Shaping a minibinder for a DinB superfamily protein

The binder covers a patch of helices, loops and short stretches of strand on a DinB superfamily protein from Planococcaceae. This surface mixes acidic and basic side chains with histidines and other aromatic rings.

The target sequence is: MEKMQLIDGLNDYEVFLASLNTSVRTEAEANTPIAEGKWSIAQIIMHLAEWDRFMREERLPQMEQGGEVERLPDVDAFNEAAVKPVASMKFQEVLAHAQKQRALLVREIEGMSDARWHSRFRIGQREMDPAAYFAGILEHDAHHRQQIEDFLA

The starting minibinder, 73 residues long, is: GGQYGRPLNDADLKEVRKILAQVKKPKYKALLQEAIKTRKGEPAREVFSDLKKEDPELFKKFNEDYPLQEQIS

In silico complex, binder last:
Amino acid sequence: MEKMQLIDGLNDYEVFLASLNTSVRTEAEANTPIAEGKWSIAQIIMHLAEWDRFMREERLPQMEQGGEVERLPDVDAFNEAAVKPVASMKFQEVLAHAQKQRALLVREIEGMSDARWHSRFRIGQREMDPAAYFAGILEHDAHHRQQIEDFLA
Amino acid sequence: GGQYGRPLNDADLKEVRKILAQVKKPKYKALLQEAIKTRKGEPAREVFSDLKKEDPELFKKFNEDYPLQEQIS
């Protein structure tokens, strides 16, 4: 995937986030689990926002250094911590945070040189570059976007 | 929970198959086979969640060798 194609897709998700200002009408709707035992819209949005922040603050600098990159020791614990603040936030605050984190991530990727964008590193047994690391991010956005759209339909 | 990860791509499936070759319990084999068949991450995440409680050392080994959880969160 070309870097500009990735950036276009990342920005498309931000446009979707902006649309939620009108399509999610109440705090109750934002905080209702989409199905029994599942996250609410607010939690899904916060989950993606905290991954955007982690990628910009931790993963991109680690990739720039190259070599062996540190793994998350417990992804489930990361996700639990990511969504926990939602209980004390208004939906508008969750959206603002998510839009900010997405915009900052896009700005960071836009500023990367081609050399940095293809700089190799290793996580466990996977050797990759930032281009390969981000190859699944648009599918991840689309998956969660579909969950939200299905719930609101 | 992170119950809604993206579909498994080919690189993810390669790692799931390597994990499948190393687990012994029938329930883990069945869950990993389901993940491969459906390309869904949720059955694979269930294996990791269960190992974290039942066999923390094996959980740590798989998490160190295969960054699958980060990729399917």

All structures and binding outcomes here are computed, and none has been checked by experiment. Each round alters the current lead, the best design so far, and is judged against it.

What do R6L and R45S do to the starting design? They make it far less likely to bind, by the model. The binder's loop residue Arg6 lies against target Gly136, Glu139 and His140, while its Arg45, in helix 3, forms a salt bridge with target Asp76. Both changes remove a positive charge near an acid, but the variant has no reliable placement, so neither can be singled out. Both are dropped.

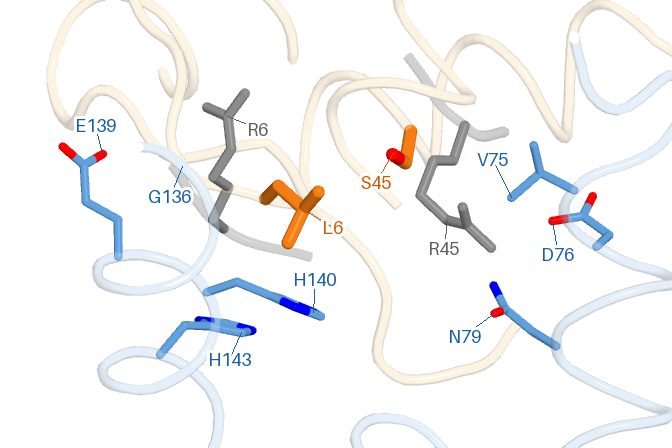
R6L and R45S near target Asp76, Glu139 and His140, with old side chains gray, new ones orange and target residues blue. Dashes in these pictures mark polar contacts in a single prediction; the description keeps to bonds found in a majority of the models.

How do G5R and E42L fare? They are predicted to weaken binding greatly and are set aside. The binder's Gly5 hydrogen bonds through its loop backbone to target His143, and its Glu42, in helix 3, pairs with target Lys38. Arginine may restrict a backbone shape that glycine allows, and leucine cannot form a salt bridge, though no dependable structure confirms either idea.

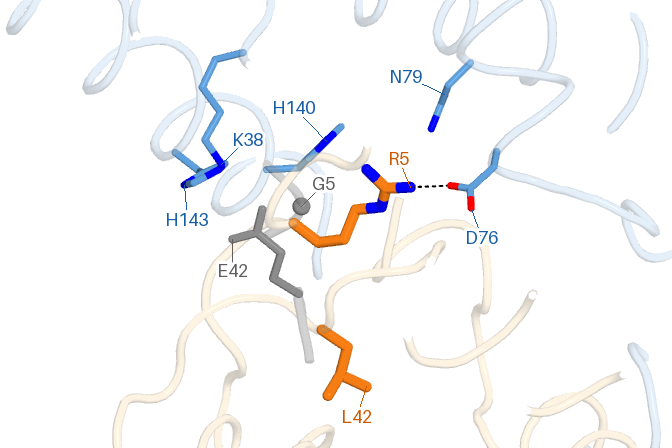
G5R and E42L near target Lys38 and His143.

What follows from G1W with P67Q? Predicted binding falls sharply, leaving the current lead in place. Gly1, at the binder's tip, has no lasting contact, whereas its Pro67, in helix 5, rests on target Ile123 and Arg126. A compact ring may suit that strand surface better than a flexible amide, but the model cannot settle on a complex, and the tryptophan could also matter.

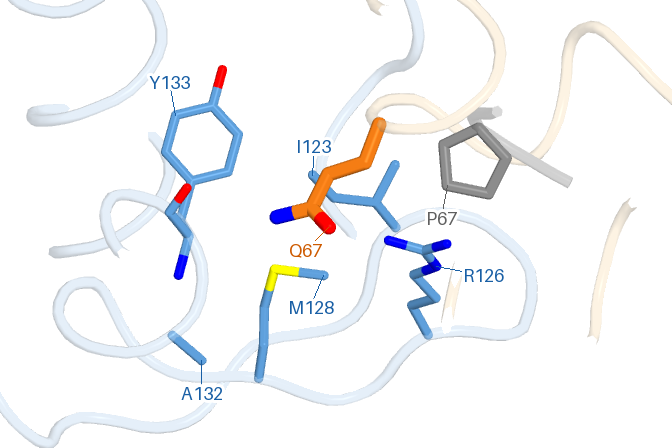
P67Q laid onto the earlier design's pose, beside target Ile123 and Arg126.

How does the model judge R45V and E70S? It finds binding much less likely, and neither is kept. Before the change, binder Arg45 pairs with target Asp76, and binder Glu70, in helix 5, touches target Trp51, forms a salt bridge with Arg59 and hydrogen bonds to Tyr133. The new contacts are uncertain, but both replacements are uncharged, and serine is probably too short to reach glutamate's partners.

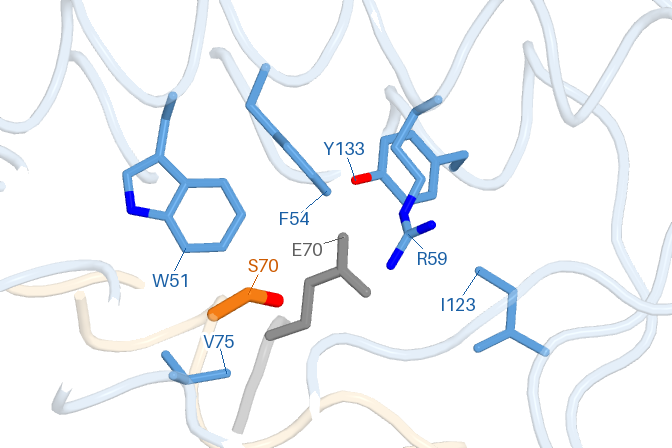
E70S laid onto the earlier design's pose, among target Trp51, Arg59 and Tyr133.

What about Q71D and S73N, near the binder's C terminus? A large weakening is predicted, so the starting design stays. Binder Gln71 only brushes target Arg126 and Tyr133, while the terminal Ser73 sits against target Trp51 and bonds through its backbone to His140. Asparagine might crowd that spot, but without a trustworthy pose the cause remains open.

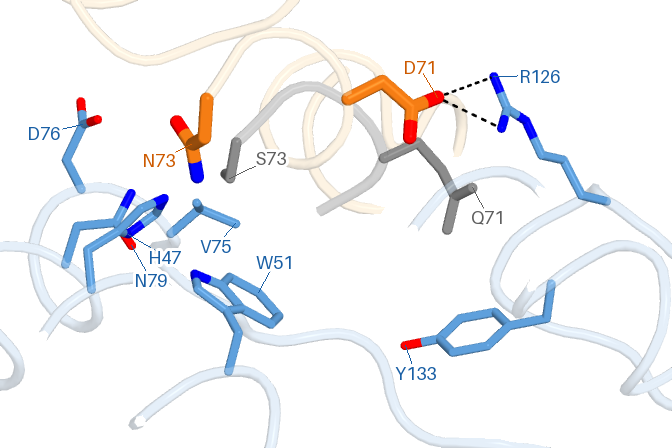
Q71D and S73N near target Trp51, Asn79, Arg126 and Tyr133.

What happens with two aromatic changes, E70W and Q71Y? The design is less likely to bind, by the model, and is discarded. Tryptophan cannot replace the salt bridge from binder Glu70 to target Arg59, and tyrosine adds bulk where binder Gln71 makes only light contact. Although the target has rings nearby, no convincing new arrangement emerges.

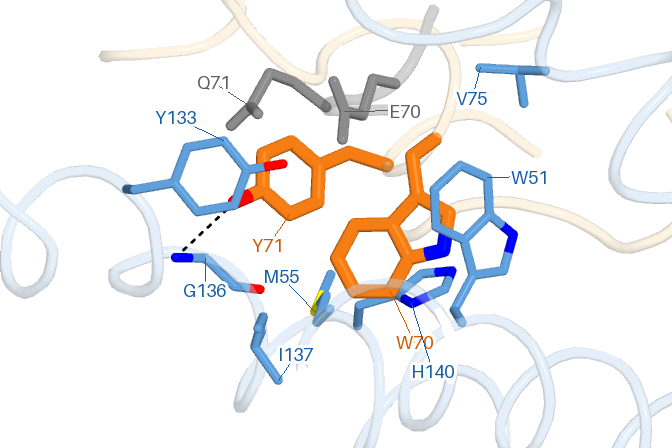
E70W and Q71Y near target Trp51, Tyr133 and His140.

Where do E57K and D65E, both in helix 4, take the design? They are predicted to strengthen binding, and the variant becomes the current lead. Binder position 57 has no regular partner before or after. Glu65 keeps the backbone-to-backbone hydrogen bond that Asp65 makes with target Gln125 and now also lies against that residue, plausibly thanks to its extra carbon. Elsewhere, binder Ser73 gains a hydrogen bond to target Asn79, while binder Ala11 loses its backbone bond to target Arg126. Either change could contribute to the gain.

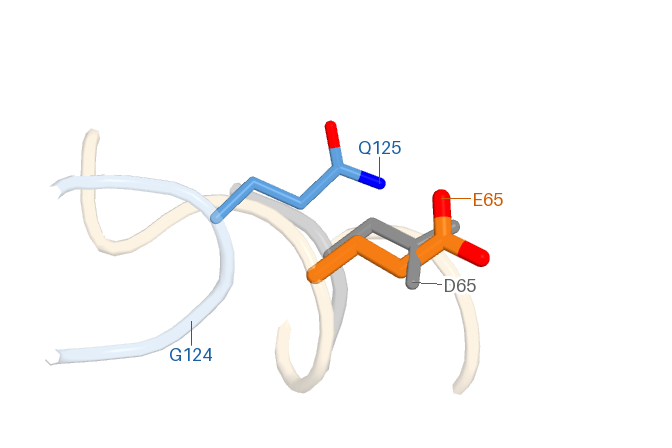
D65E beside target Gly124 and Gln125.

What is the effect of G2A and N63T? Modelled binding weakens, and both are left behind. In the current lead, the binder's loop residue Gly2 makes backbone hydrogen bonds to target His143 and Gln147, which Ala2 lacks. Binder Asn63, in helix 4, bonds to the backbone of target Leu72 and Pro73, whereas Thr63 bonds through its own backbone to target Arg71. Threonine probably lacks the amide's reach. Binder Gln71 also slips off target Tyr133.

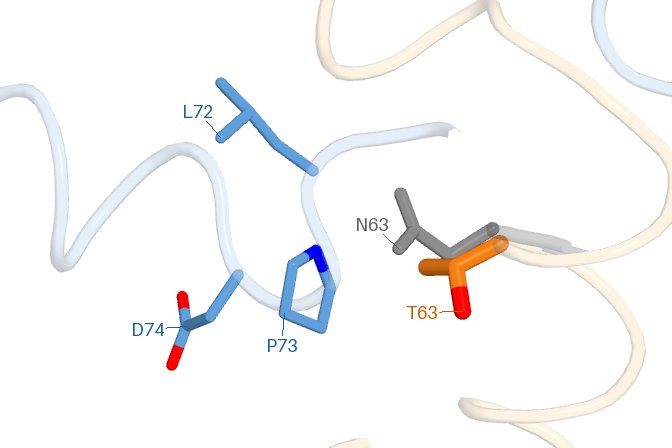
N63T beside target Leu72, Pro73 and Asp74.

How do Y66N and Q71R compare with the current lead? They leave the design far less likely to bind, by the model, and are rejected. The binder's loop residue Tyr66 grazes target Gln125, and its Gln71 rests on target Tyr133. The new arginine might be repelled by nearby target Arg126, but the variant cannot be placed well enough to tell.

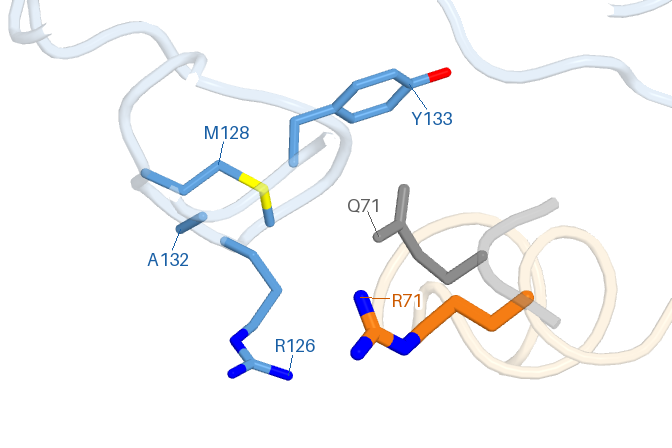
Q71R near target Arg126, Met128 and Tyr133.

What comes of E64K with E70D? Binding is predicted to strengthen, and both carry forward. In binder helix 4, Glu64 has a backbone hydrogen bond to target Arg71, while Lys64 only skims Arg71 and Gly124. Binder Asp70 retains target Trp51 and Arg59, gives up the bond to Tyr133 and adds a salt bridge with Arg71, so an acid appears to suit this pair of arginines. Among other shifts, binder Asn63 gains a bond to target Arg71, and binder Ser73 loses its bond to target His140. The round does not show which change helps.

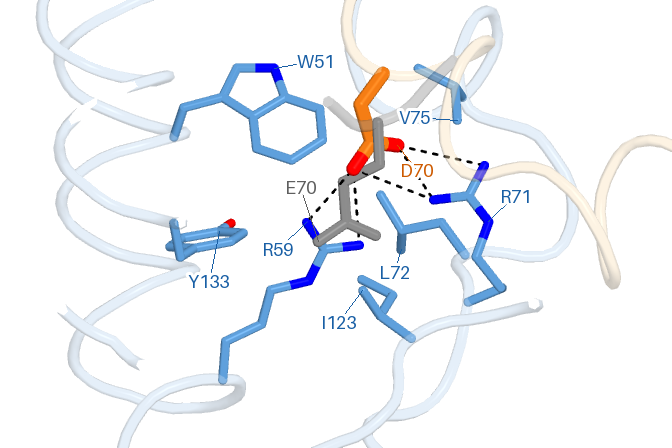
E70D among target Trp51, Arg59, Arg71 and Tyr133.

What if R45T is combined with the reversal D70E? The model rates this design more likely to bind, making it the current lead. Binder Arg45 is by now only faintly in touch with target Asp76, and Thr45 has no stable contact, so the arginine seems dispensable here. Binder Glu70 holds target Trp51, Arg59 and Arg71 and also reaches Leu72, which may reflect its length. Binder Gln3, Pro7 and Ser49 pick up target Gly37, His143 and Asp76, respectively, although a few other contacts fade. Since each swap at position 70 comes with another change, neither acid is proven superior.

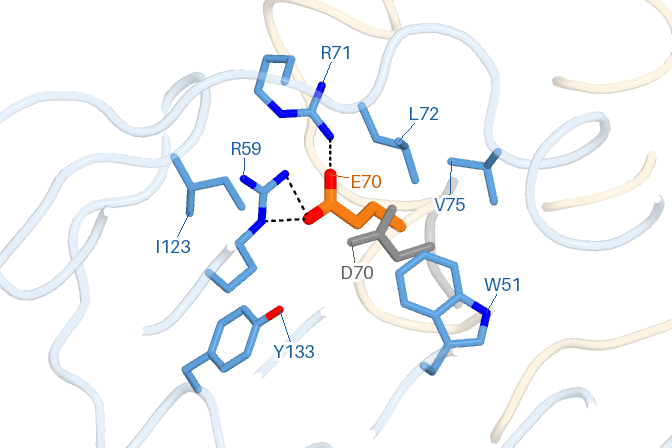
D70E among target Trp51, Arg59, Arg71 and Leu72.

How does the design respond to A11D and Q69P? Its predicted binding weakens greatly, so neither stays. In binder helix 1, Asp11 makes a backbone hydrogen bond to target Arg126, which Ala11 hardly meets. In helix 5, Gln69 lies on target Val75 and bonds to Asp76, while Pro69 does neither. Proline lacks a backbone hydrogen bond donor and may distort the helix. Binder Tyr4, Pro7 and Lys52 also lose packing against the target.

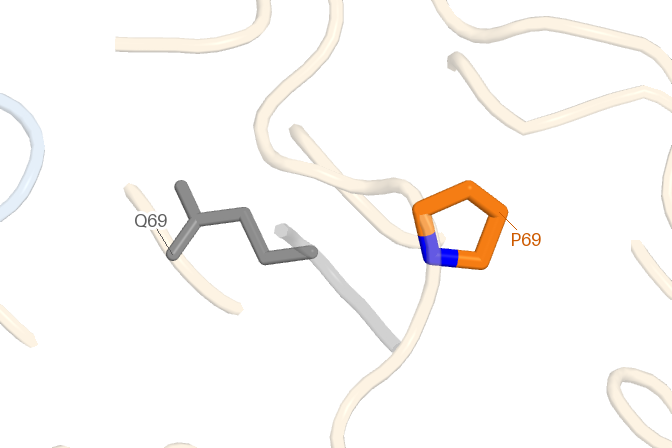
Q69P, with the old binder laid onto the new pose.

What do Q33E and Q69Y bring? Binding becomes less likely, by the model, and the current lead stands. Binder position 33, in helix 2, has no consistent contact either way. Tyr69 keeps glutamine's contacts with target Val75 and Asp76 and adds packing against Asp76. Elsewhere, binder Ser49 loses target Asp76 and binder Gln71 loses target Tyr133, while other bonds form. This mixed exchange does not clearly explain the decline.

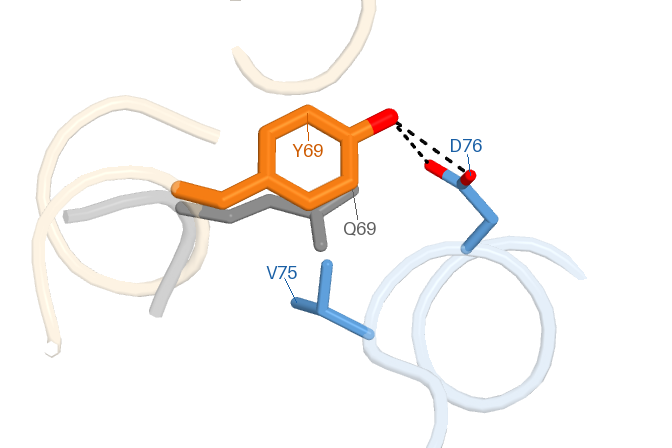
Q69Y beside target Val75 and Asp76.

How do D12L and L68H turn out? They are expected to weaken binding severely and are not retained. Binder Asp12, in helix 1, forms a salt bridge with target Arg126, which binder Leu68, in helix 5, just reaches. Removing the acid is a plausible cause, but there is no credible pose to separate it from the effect of histidine.

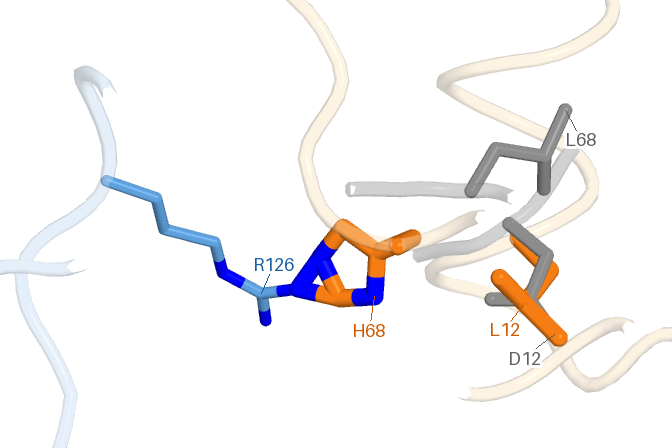
D12L and L68H around target Arg126.

What results from F59L and E70Q? The model considers binding far less likely, and the pair is dropped. Binder Phe59, in helix 4, has a glancing contact with target Pro73 that leucine loses. Binder Gln70 hydrogen bonds to target Arg59 and the Leu72 backbone and touches Arg71, Leu72 and Val75, but lacks glutamate's salt bridges and its contact with Trp51. Because the two side chains are similar in size, this suggests that charge matters, though F59L may share the blame.

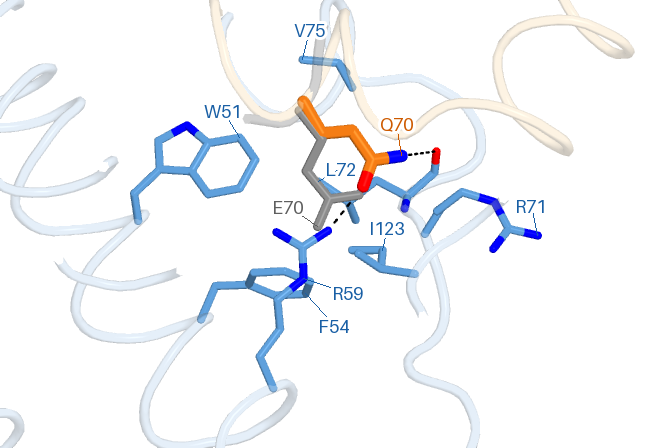
E70Q among target Trp51, Arg59, Arg71 and Leu72.

What is the verdict on N9D and E42S? Predicted binding drops steeply, and the current lead is unchanged. The binder's loop residue Asn9 sits at the edge of target Glu139, and its Glu42 now lightly meets target His143 and Gln147. Asp9 could repel Glu139, but such faint contacts explain little, and the variant's position is unresolved.

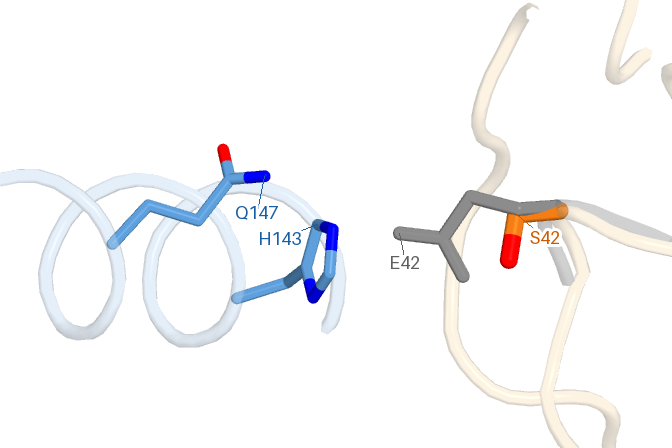
E42S laid onto the earlier design's pose, near target His143 and Gln147.

How do R6H and K52L perform? They make binding much less likely, by the model, and neither is adopted. Binder Arg6 lies along target Glu139, His140 and His143 and forms a salt bridge with Glu139. Binder Lys52, in helix 3, leans on and pairs with target Asp74. No firm pose results, perhaps because the shorter, largely neutral replacements cannot maintain those charge pairs.

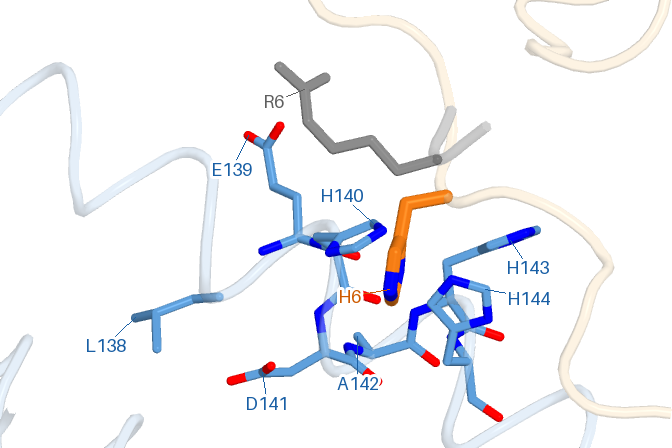
R6H laid onto the earlier design's pose, beside target Glu139, His140 and His143.

The best design overall comes from the round with R45T and D70E. It differs from the start by R45T, E57K, E64K and D65E, is far more likely to bind by the model, and has a confidently predicted interface.

Its sequence is: GGQYGRPLNDADLKEVRKILAQVKKPKYKALLQEAIKTRKGEPATEVFSDLKKEDPKLFKKFNKEYPLQEQIS

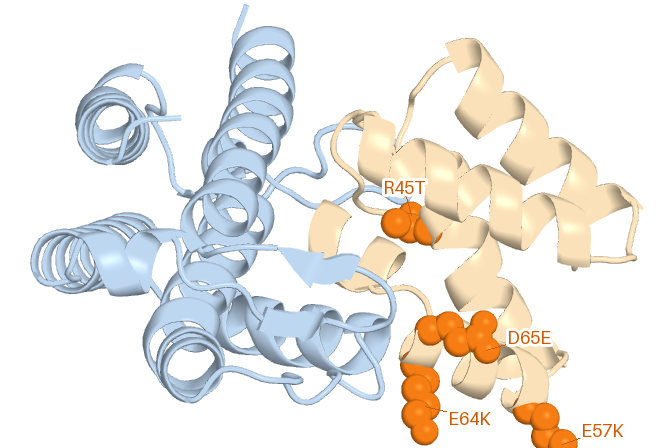
The whole final complex, with the target pale blue, the binder pale orange and side chains that differ from the start as orange spheres.

The predictions most consistently favor an acid at binder position 70, beside target Trp51, Arg59 and Arg71. Around it, they favor a compact Pro67 on target Ile123 and Arg126, and a small Ser73 near target Asn79 and His140. The binder's amides Asn63, Gln69 and Gln71 serve the target's Leu72 to Asp76 stretch and Tyr133, while its Glu65 lies along target Gln125.

Farther out, the favored design matches charges: binder Arg6 with target Glu139, binder Lys52 with target Asp74, and binder Asp12 and Glu15 with target Arg126. Its glycine-rich N-terminal loop runs across target Trp39 and His143. Because changes come in pairs, these preferences are inferences. They argue against neutralizing position 70, stripping the charge from positions 6, 12 or 52, enlarging the early glycines, or putting proline or tyrosine at position 69.